# Reading Substitutions at a Minibinder Interface

The target is the DUF1036 domain-containing protein from Jiella pacifica.

Target sequence: MALSRRDRTATAHVLECPGRRRRSGSSPALAGAAVLAAGLLPAGAAEAQFVVCNQSLDVVNVAIGRDAGDGFSTRGWWIVGANRCATTIRDELSARYVYVHAEDVFGRPVLYGSTDMCVGAKSFEIAGTEACFQRGYRPAKFLEVDTEAVPRWTLFLSPRS

Starting binder sequence: NERIRRYARRVFRQHQRMMGIDDPDAEYGLTIQPEGEAPYNLPIKPGDIAIAALPDLDELDDQ

Modelled complex:
């Protein structure tokens, strides 16, 4: 316990008048910081480029595929709680197509897609859509979403029957 | 089908509230897939983010 981390005269030491004064504003009673516990930190929705919103009553696992021009790649998983949204792509949506796969907690698809791509058992980023089994992955059906260069897109997952 | 339009408007407005979206110049696209149906993609024009037209679908619900 080399030193009392409590404020000696030269505690933090970020000061504009070094040696002239203590960091007068350095560590004021900003204790009022507890106020931020309001907890209504609205998400920075302005930065969301492709959002998936889960309107079912259960958790849904989401995987995203993108066409990189020289081949497809897939990423996952986003775990999206009931009545929650997840931002799955934050870049500008300059690519025309986004591919989405979603499963409920029982592993059943909750989107009707027809594009076969690979997904992993855990967090993954996979290049290519062939030989999923041989590469330790599995095939899944992805929905092809044509964004037509619209800069923001949201996909809504509805409840299963 | 009017039910699909109402459903789409409801979910879109809920999305606006949850995401804090109030930019009238924002251009959005949205995808809705009713249970047992093919998905529908709905581009939304700037300045009128409250409206999306859907193809005629039925039996989304009668609740």
């Amino acid at each position: 316990m080399a030193l009392s981390r409590r404020d000696r005269t030269a505690t933090a030491h970020v000061l504009e008048c070094p040696g002239r004064r203590r960091r007068s504003g350095s560590s004021p009673a900003l204790a009022g910081a507890a106020v931020l516990a309001a907890g209504l930190l609205p998400a920075g929705a302005a930065e969301a480029q492709f959002v998936v919103c889960n309107q079912s009553l259960d958790v849904v696992n989401v995987a995203i595929g993108r066409d990189a021009g020289d081949g497809f790649s897939t990423r996952g998983w986003w775990i999206v709680g009931a009545n929650r949204c997840a931002t799955t792509i934050r870049d500008e949506l300059s690519a025309r197509y986004v591919y989405v796969h979603a499963e409920d907690v029982f592993g059943r698809p909750v989107l009707y897609g027809s594009t076969d791509m690979c997904v992993g058992a855990k967090s993954f980023e996979i290049a290519g859509t062939e030989a999923c089994f041989q590469r330790g992955y599995r095939p899944a059906k992805f929905l092809e979403v044509d964004t037509e260069a619209v800069p923001r897109w949201t996909l809504f997952l509805s409840p299963r029957s | 089908n009017e039910r699909i339009r109402r459903y789409a408007r409801r979910v879109f407005r809920q999305h606006q509230r949850m995401m804090g979206i109030d930019d009238p110049d924002a251009e959005y696209g949205l995808t809705i897939q009713p249970e047992g149906e093919a998905p529908y993609n709905l581009p939304i024009k700037p300045g009128d983010i409250a409206i999306a037209a859907l193809p005629d679908l039925d039996e989304l619900d009668d609740q």

Every structure and every change in binding described here was computed by a model; none was measured in an experiment.

## 1. G29W + L30E

The effect of G29W + L30E on predicted binding was listed as unfavorable, so the starting design remained the template. Both residues sit in the binder's first strand. The model placed neither the template nor the mutant on the target with confidence, so there were no contacts to compare. The substitutions put a bulky aromatic in place of glycine and an acid in place of a greasy leucine, but the structures cannot say which of them mattered, or why.

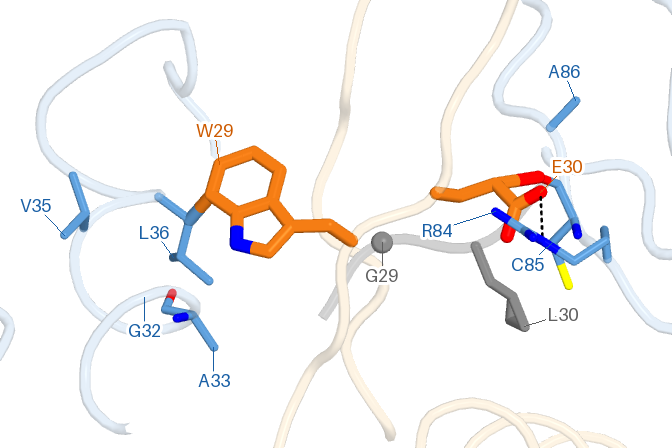
Close-up of G29W + L30E, with the old binder laid onto the new pose: old side chains gray, new ones orange, and target residues, among them R84 and C85, blue. Here and below, any dashes link polar atoms that lie close in one sampled model; the text goes by what most predictions agree on, which may be fewer bonds.

## 2. P43I

P43I, in the binder's second strand, was called better in predicted binding, and the mutant became the template. P43 had no contact that could be read with confidence. I43 lay against the target's E148, V150 and W153. A plausible reason is that isoleucine offers a larger nonpolar surface to V150 and W153.

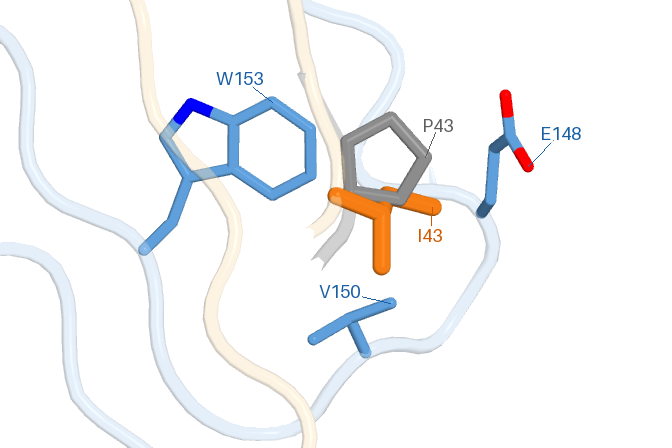
Close-up of P43I with the target's E148, V150 and W153.

## 3. V11L + P34I

For V11L + P34I, the predicted strength of binding grew by a large margin, and both substitutions were carried forward. On helix 1, residue 11 rested on the target's F156 before and after. In strand 1, P34 had no steady contact, while I34 lightly touched the target's S158, P159, R160 and S161. Elsewhere, the binder's Y7 gained a hydrogen bond to S158 and packing against it, E27 gained contact with V150, and N41 lost W153. Proline has no backbone N–H to offer a strand, so its removal may have helped, but the pair was never separated.

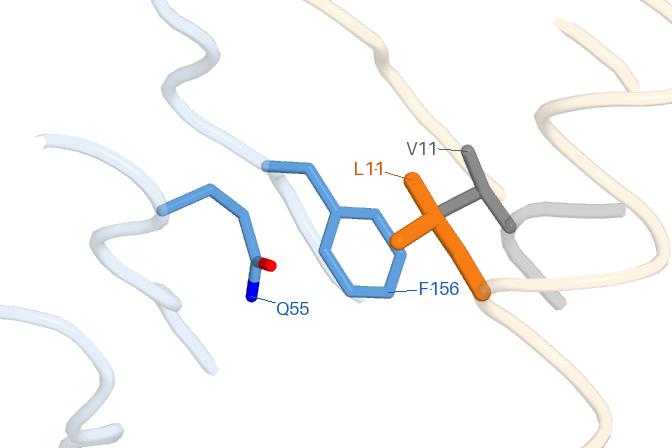
Close-up of V11L with the target's Q55 and F156.

## 4. I32F

The I32F mutant was predicted to be a weaker binder than the template, which stayed in place. In strand 1, I32 had grazed the target's F156 and S158; F32 grazed only F156. Next to it, Q33 lost its packing on L111 and its backbone pairing with F156, and Y7 no longer packed on S158. New contacts from Q14 to Q55 and from N41 to W153 did not make up for this in the prediction. The larger ring may simply have been too big for the site.

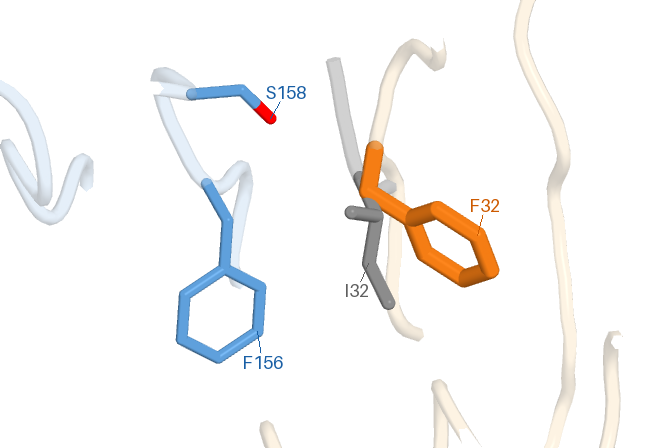
Close-up of I32F with the target's F156 and S158.

## 5. I32L

The effect of I32L on predicted binding was listed as null, and the template was kept. At the same strand position, L32 settled more firmly against the target's F156 than I32 had, but gave up the light touch on S158. Leucine and isoleucine are nonpolar and equal in size, which probably explains why so little changed.

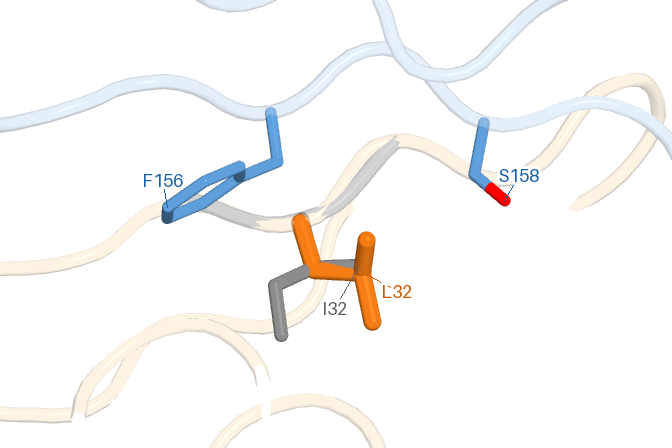
Close-up of I32L with the target's F156 and S158.

## 6. Q33N

Q33N was called worse in predicted binding, and the template did not change. Q33, in strand 1, had packed on the target's L111 and L157 while its backbone paired with F156 and S158. N33 kept the pairing and the L111 contact, and its side chain gained a hydrogen bond to the backbone of V110, but it lost L157. The binder's E27 also lost V150. Asparagine is shorter than glutamine, so reduced packing is a likely cause.

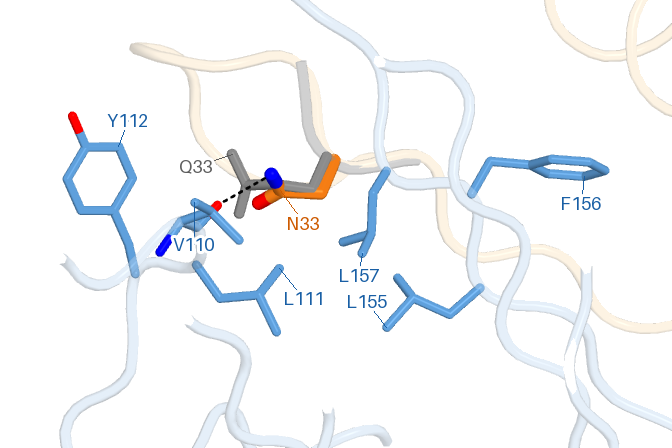
Close-up of Q33N with the target's V110, L111, Y112, F156 and L157.

## 7. H15Y + Q33F + I51N

For the H15Y + Q33F + I51N mutant, the predicted strength of binding grew, and all three substitutions entered the template. On helix 1, H15 had touched only the target's F156; Y15 also reached V51 and C53. In strand 1, F33 kept the contacts of Q33 and added Y112. Residue 51, in a loop, had no steady contact either way. The broader aromatic packing at 15 and 33 may account for the gain, though the three were not tested apart.

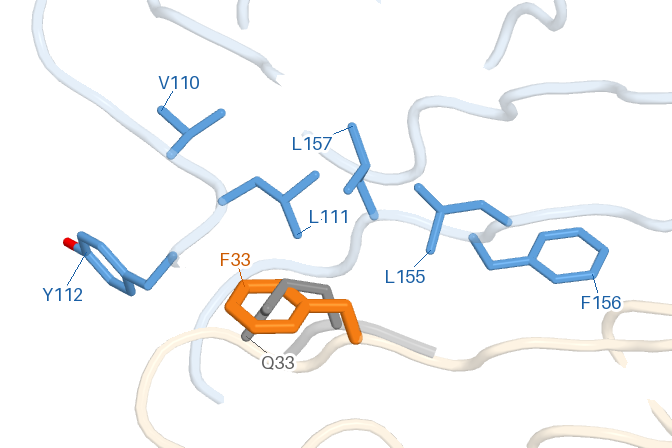
Close-up of Q33F with the target's L111, Y112, F156 and L157.

## 8. Y15F + T31V

The Y15F + T31V mutant was predicted to bind less strongly than the template, which was retained. F15 kept the tyrosine's contacts with the target's V51, C53 and F156 and added T154. In strand 1, V31 kept its backbone pairing and touched V145 and W153, but lost the hydrogen bond T31 had made to W153. Valine's side chain cannot form one, which may be part of the cost. The binder's E27 also lost its backbone hydrogen bond to R152, and I32 its packing on F156.

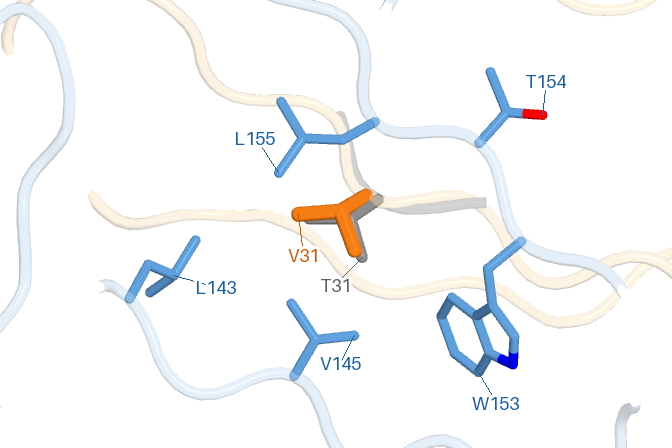
Close-up of T31V with the target's V145, W153, T154 and L155.

## 9. L11H + Y15L + T31W

The effect of L11H + Y15L + T31W on predicted binding was listed as strongly unfavorable, and the template stood. H11 still lay against the target's Q55 and F156. L15 gained T154 but lost V51 and C53. W31 spread over L143, V145, W153 and L155, yet the hydrogen bond to W153 was gone. Y7, E27 and L30 each lost a contact as well. More surface at position 31 evidently did not make up for the rest; a likely factor is that leucine lacks tyrosine's broad ring at 15.

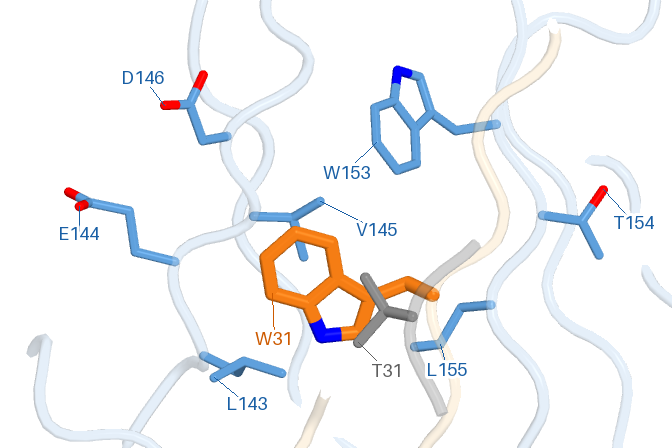
Close-up of T31W with the target's L143, V145, W153 and L155.

## 10. G29E + F33K

G29E + F33K was called far worse in predicted binding, and the template was unchanged. Both residues are in strand 1. G29 had paired through its backbone with the target's R152 and T154; F33 had paired with F156 and S158 and packed on L111, Y112 and L157. The mutant had no reliable placement, so the fate of these contacts is unknown. Each substitution brought in a charge, one where there had been no side chain and one where there had been a greasy ring, and either could have been disruptive.

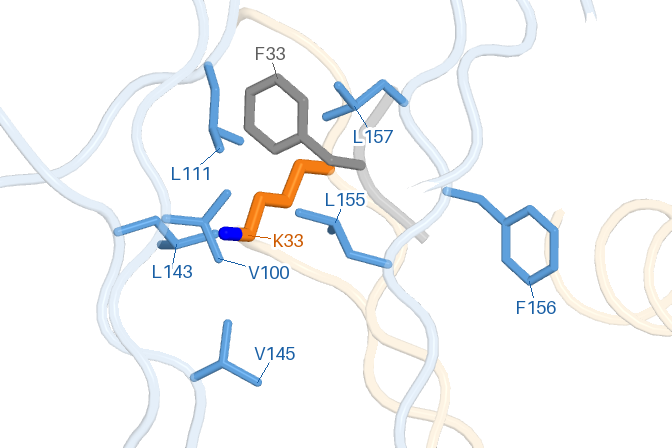
Close-up of F33K, with the mutant laid onto the earlier design's pose, and the target's L111, L143, F156 and L157.

## 11. L11K + I32V

For L11K + I32V, the predicted strength of binding shrank sharply, and the template was kept. K11, on helix 1, held on to the target's F156 and exchanged packing on Q55 for a hydrogen bond to it. V32 only brushed F156, where I32 had packed. E27 lost its backbone hydrogen bond to R152. A charged lysine is a poorer match than leucine for an aromatic neighbor, which may have contributed.

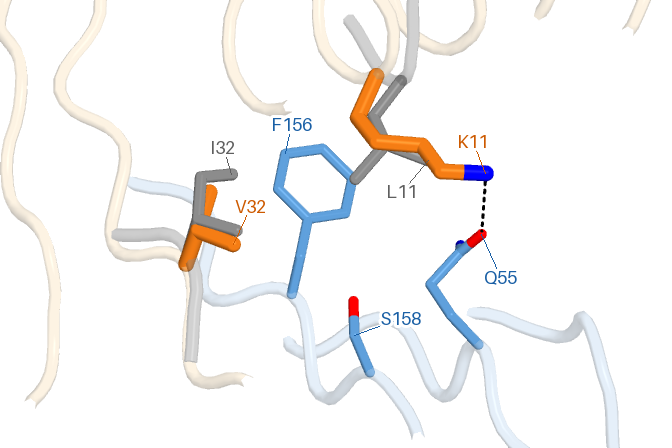
Close-up of L11K + I32V with the target's Q55, F156 and S158.

## 12. Y28Q + F33Y + I43V

The Y28Q + F33Y + I43V mutant was predicted to be a far weaker binder than the template, which remained. Q28 still lay against the target's R152. Y33 kept L111 and L157 and exchanged its packing on Y112 for a hydrogen bond to that residue's backbone. V43 kept V150 and added W153. The losses were E27's backbone hydrogen bond to R152 and E35's contact with P159. These modest changes do not clearly explain so large a drop.

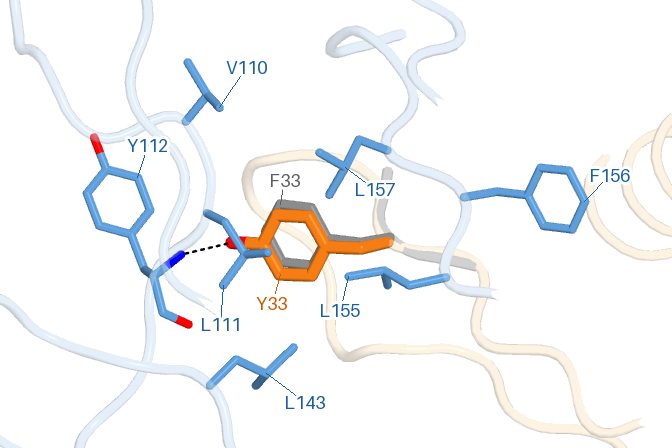
Close-up of F33Y with the target's L111, Y112, F156 and L157.

## 13. Y7T + I43N

The effect of Y7T + I43N on predicted binding was listed as strongly unfavorable, and the template held. On helix 1, Y7 had both hydrogen-bonded to and packed on the target's S158; T7 had no steady contact. In strand 2, N43 only skimmed V150 and W153. Threonine is much smaller than tyrosine and asparagine is polar, so lost reach and lost greasy packing are both plausible causes.

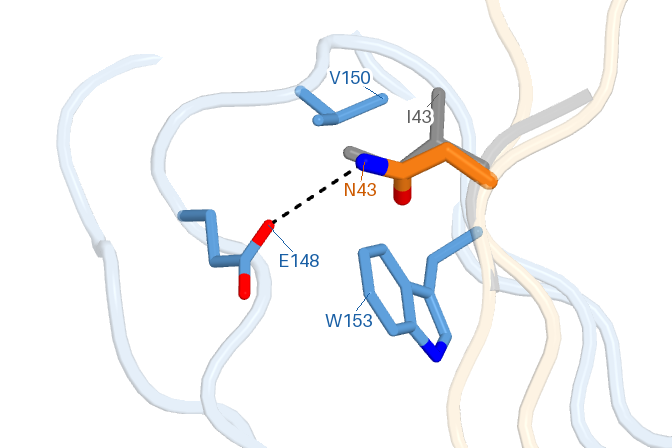
Close-up of I43N with the target's E148, V150 and W153.

## 14. Y15I + Y28Q + I43F

Y15I + Y28Q + I43F was called far worse in predicted binding, and the template was not replaced. F43 gained the target's E148 and W153 beside V150, and Q28 stayed on R152. I15, however, kept only F156, losing V51 and C53. E27, I32 and E35 lost contacts too, including E35's backbone pairing with S158. The smaller, non-aromatic side chain at 15 is one likely contributor among three changes.

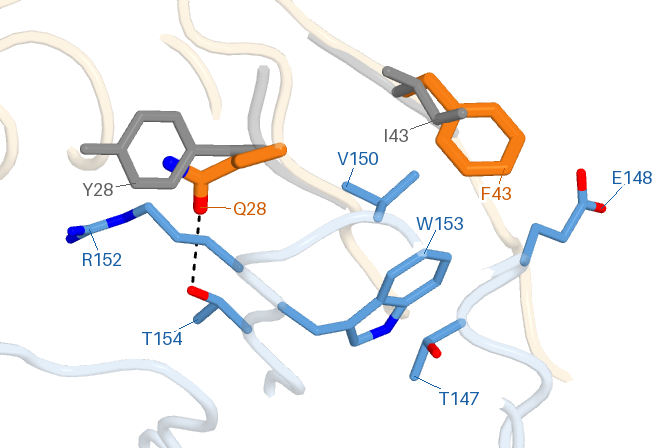
Close-up of Y28Q + I43F with the target's E148, V150, R152 and W153.

## 15. E35L + G36R

For E35L + G36R, the predicted strength of binding fell steeply, and the template stayed. These loop residues follow strand 1. E35 had paired through its backbone with the target's S158 and packed on P159 and R160, which G36 also touched lightly. The mutant could not be placed with confidence. The substitutions removed a negative charge and added a positive one near the positively charged R160, so repulsion is a reasonable suspicion.

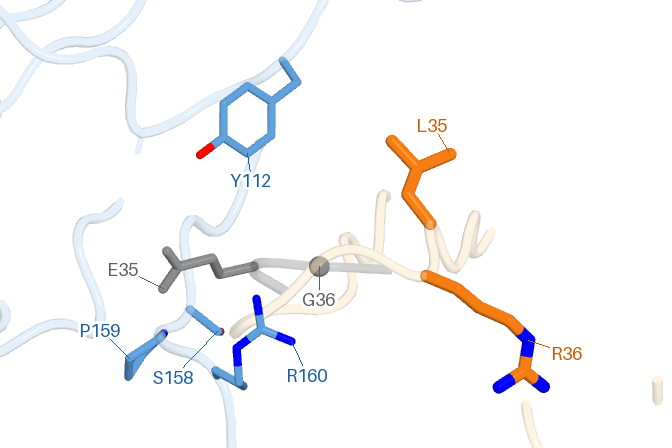
Close-up of E35L + G36R, with the mutant laid onto the earlier design's pose, and the target's S158, P159 and R160.

## 16. I32V + G47S

The I32V + G47S mutant was predicted to be a stronger binder than the template, and it took over that role. V32 packed on the target's F156 just as I32 had. Residue 47, in a loop, made no steady contact before or after. Y15 gained T154, while F33 lost L157. The contacts offer no clear reason for the improvement, and credit cannot be divided between the two.

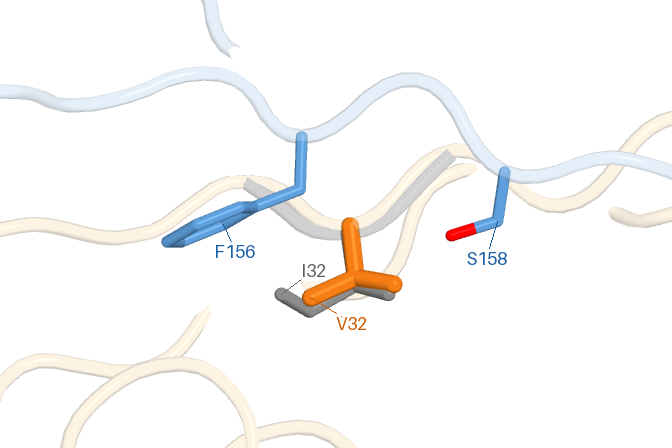
Close-up of I32V with the target's F156 and S158.

## 17. Y15H + I34P

The effect of Y15H + I34P on predicted binding was listed as unfavorable, and the template was kept. Y15 had packed on the target's V51, C53, C85, T154 and F156; H15 kept only F156 and gained a hydrogen bond to Q55. P34 lost the light contacts of I34. The whole pose shifted, Y7 lost S158, and F33 lost its backbone pairing with F156. Proline's missing N–H may have disturbed the strand, though Y15H changed at the same time.

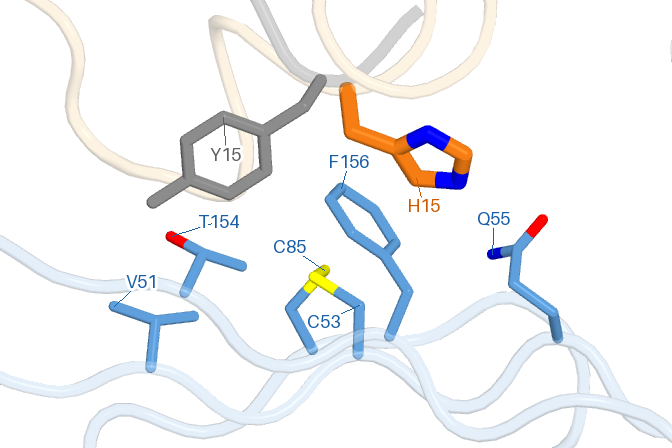
Close-up of Y15H with the target's V51, C53, Q55, C85 and F156.

## 18. Y15E + Y28V

Y15E + Y28V was called worse in predicted binding, and the template did not move. E15 formed a hydrogen bond to the target's T154 and still touched F156, but lost V51, C53 and C85. V28 kept its place against R152. A negative charge is poorly suited to that largely nonpolar surface, which probably hurt.

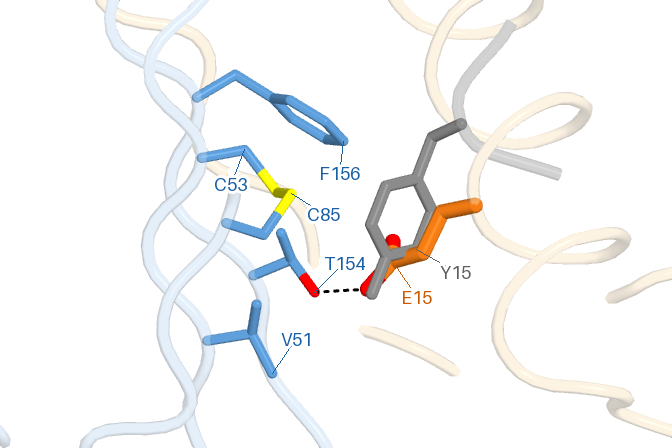
Close-up of Y15E with the target's V51, C53, C85, T154 and F156.

## 19. F33K

For the F33K mutant, the predicted strength of binding persisted, and the template was retained. K33 kept its backbone pairing with the target's F156 and S158 and its packing on L111, losing only Y112. Lysine's long carbon chain can still cover a greasy neighbor, which may be why the exchange cost so little.

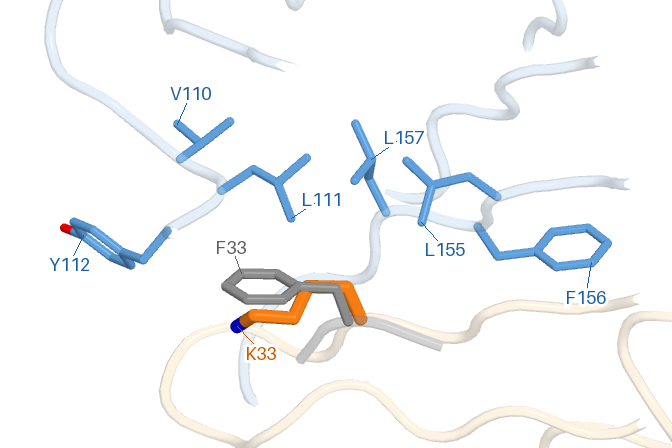
Close-up of F33K with the target's L111, Y112, F156 and L157.

## The best design and what this target wants

The best design overall was the I32V + G47S mutant, predicted to bind far better than the starting design and placed with confidence.

Final binder sequence: NERIRRYARRLFRQYQRMMGIDDPDAEYGLTVFIEGEAPYNLIIKPSDIANAALPDLDELDDQ

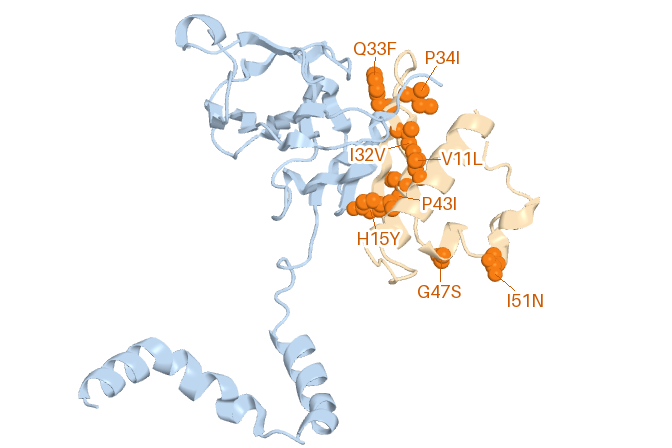
The whole final complex, with the target pale blue, the binder pale orange, and the side chains that differ from the start shown as orange spheres.

The predictions favor a binder whose first strand pairs, backbone to backbone, with the target's strand from R152 to S158. Residues 29, 31, 33 and 35 carry that pairing. Glycine is the safest choice at 29, since both mutants that replaced it were predicted to be worse. Threonine suits 31, where it hydrogen-bonds to the target's W153; valine and tryptophan lost that bond, though always alongside other changes. Proline is best avoided at 34.

On the helix, position 15 favors tyrosine, which covers the target's V51, C53, C85, T154 and F156. Histidine, leucine, isoleucine and glutamate all covered less of that patch in weaker mutants. Phenylalanine kept the contacts, so its own cost is unclear. Tyrosine at 7 serves S158, and leucine at 11 suits F156 better than a polar or charged residue appears to.

Position 32 wants a mid-sized nonpolar side chain facing F156: isoleucine, leucine and valine were all workable, while phenylalanine was worse. Position 33 is more forgiving than it looks. Phenylalanine and lysine were predicted to be equal there, which shifts suspicion for the G29E + F33K failure toward G29E, although the template had changed in between. Asparagine was worse. Position 43 favors isoleucine against V150 and W153; valine, asparagine and phenylalanine appeared only in weaker combinations. In the loop, E35 and G36 are best left alone near P159 and R160.

The broader lesson is that added contacts did not guarantee better predicted binding. Keep the strand pairing, match greasy surface with greasy side chains of the right size, and test substitutions singly when the cause matters.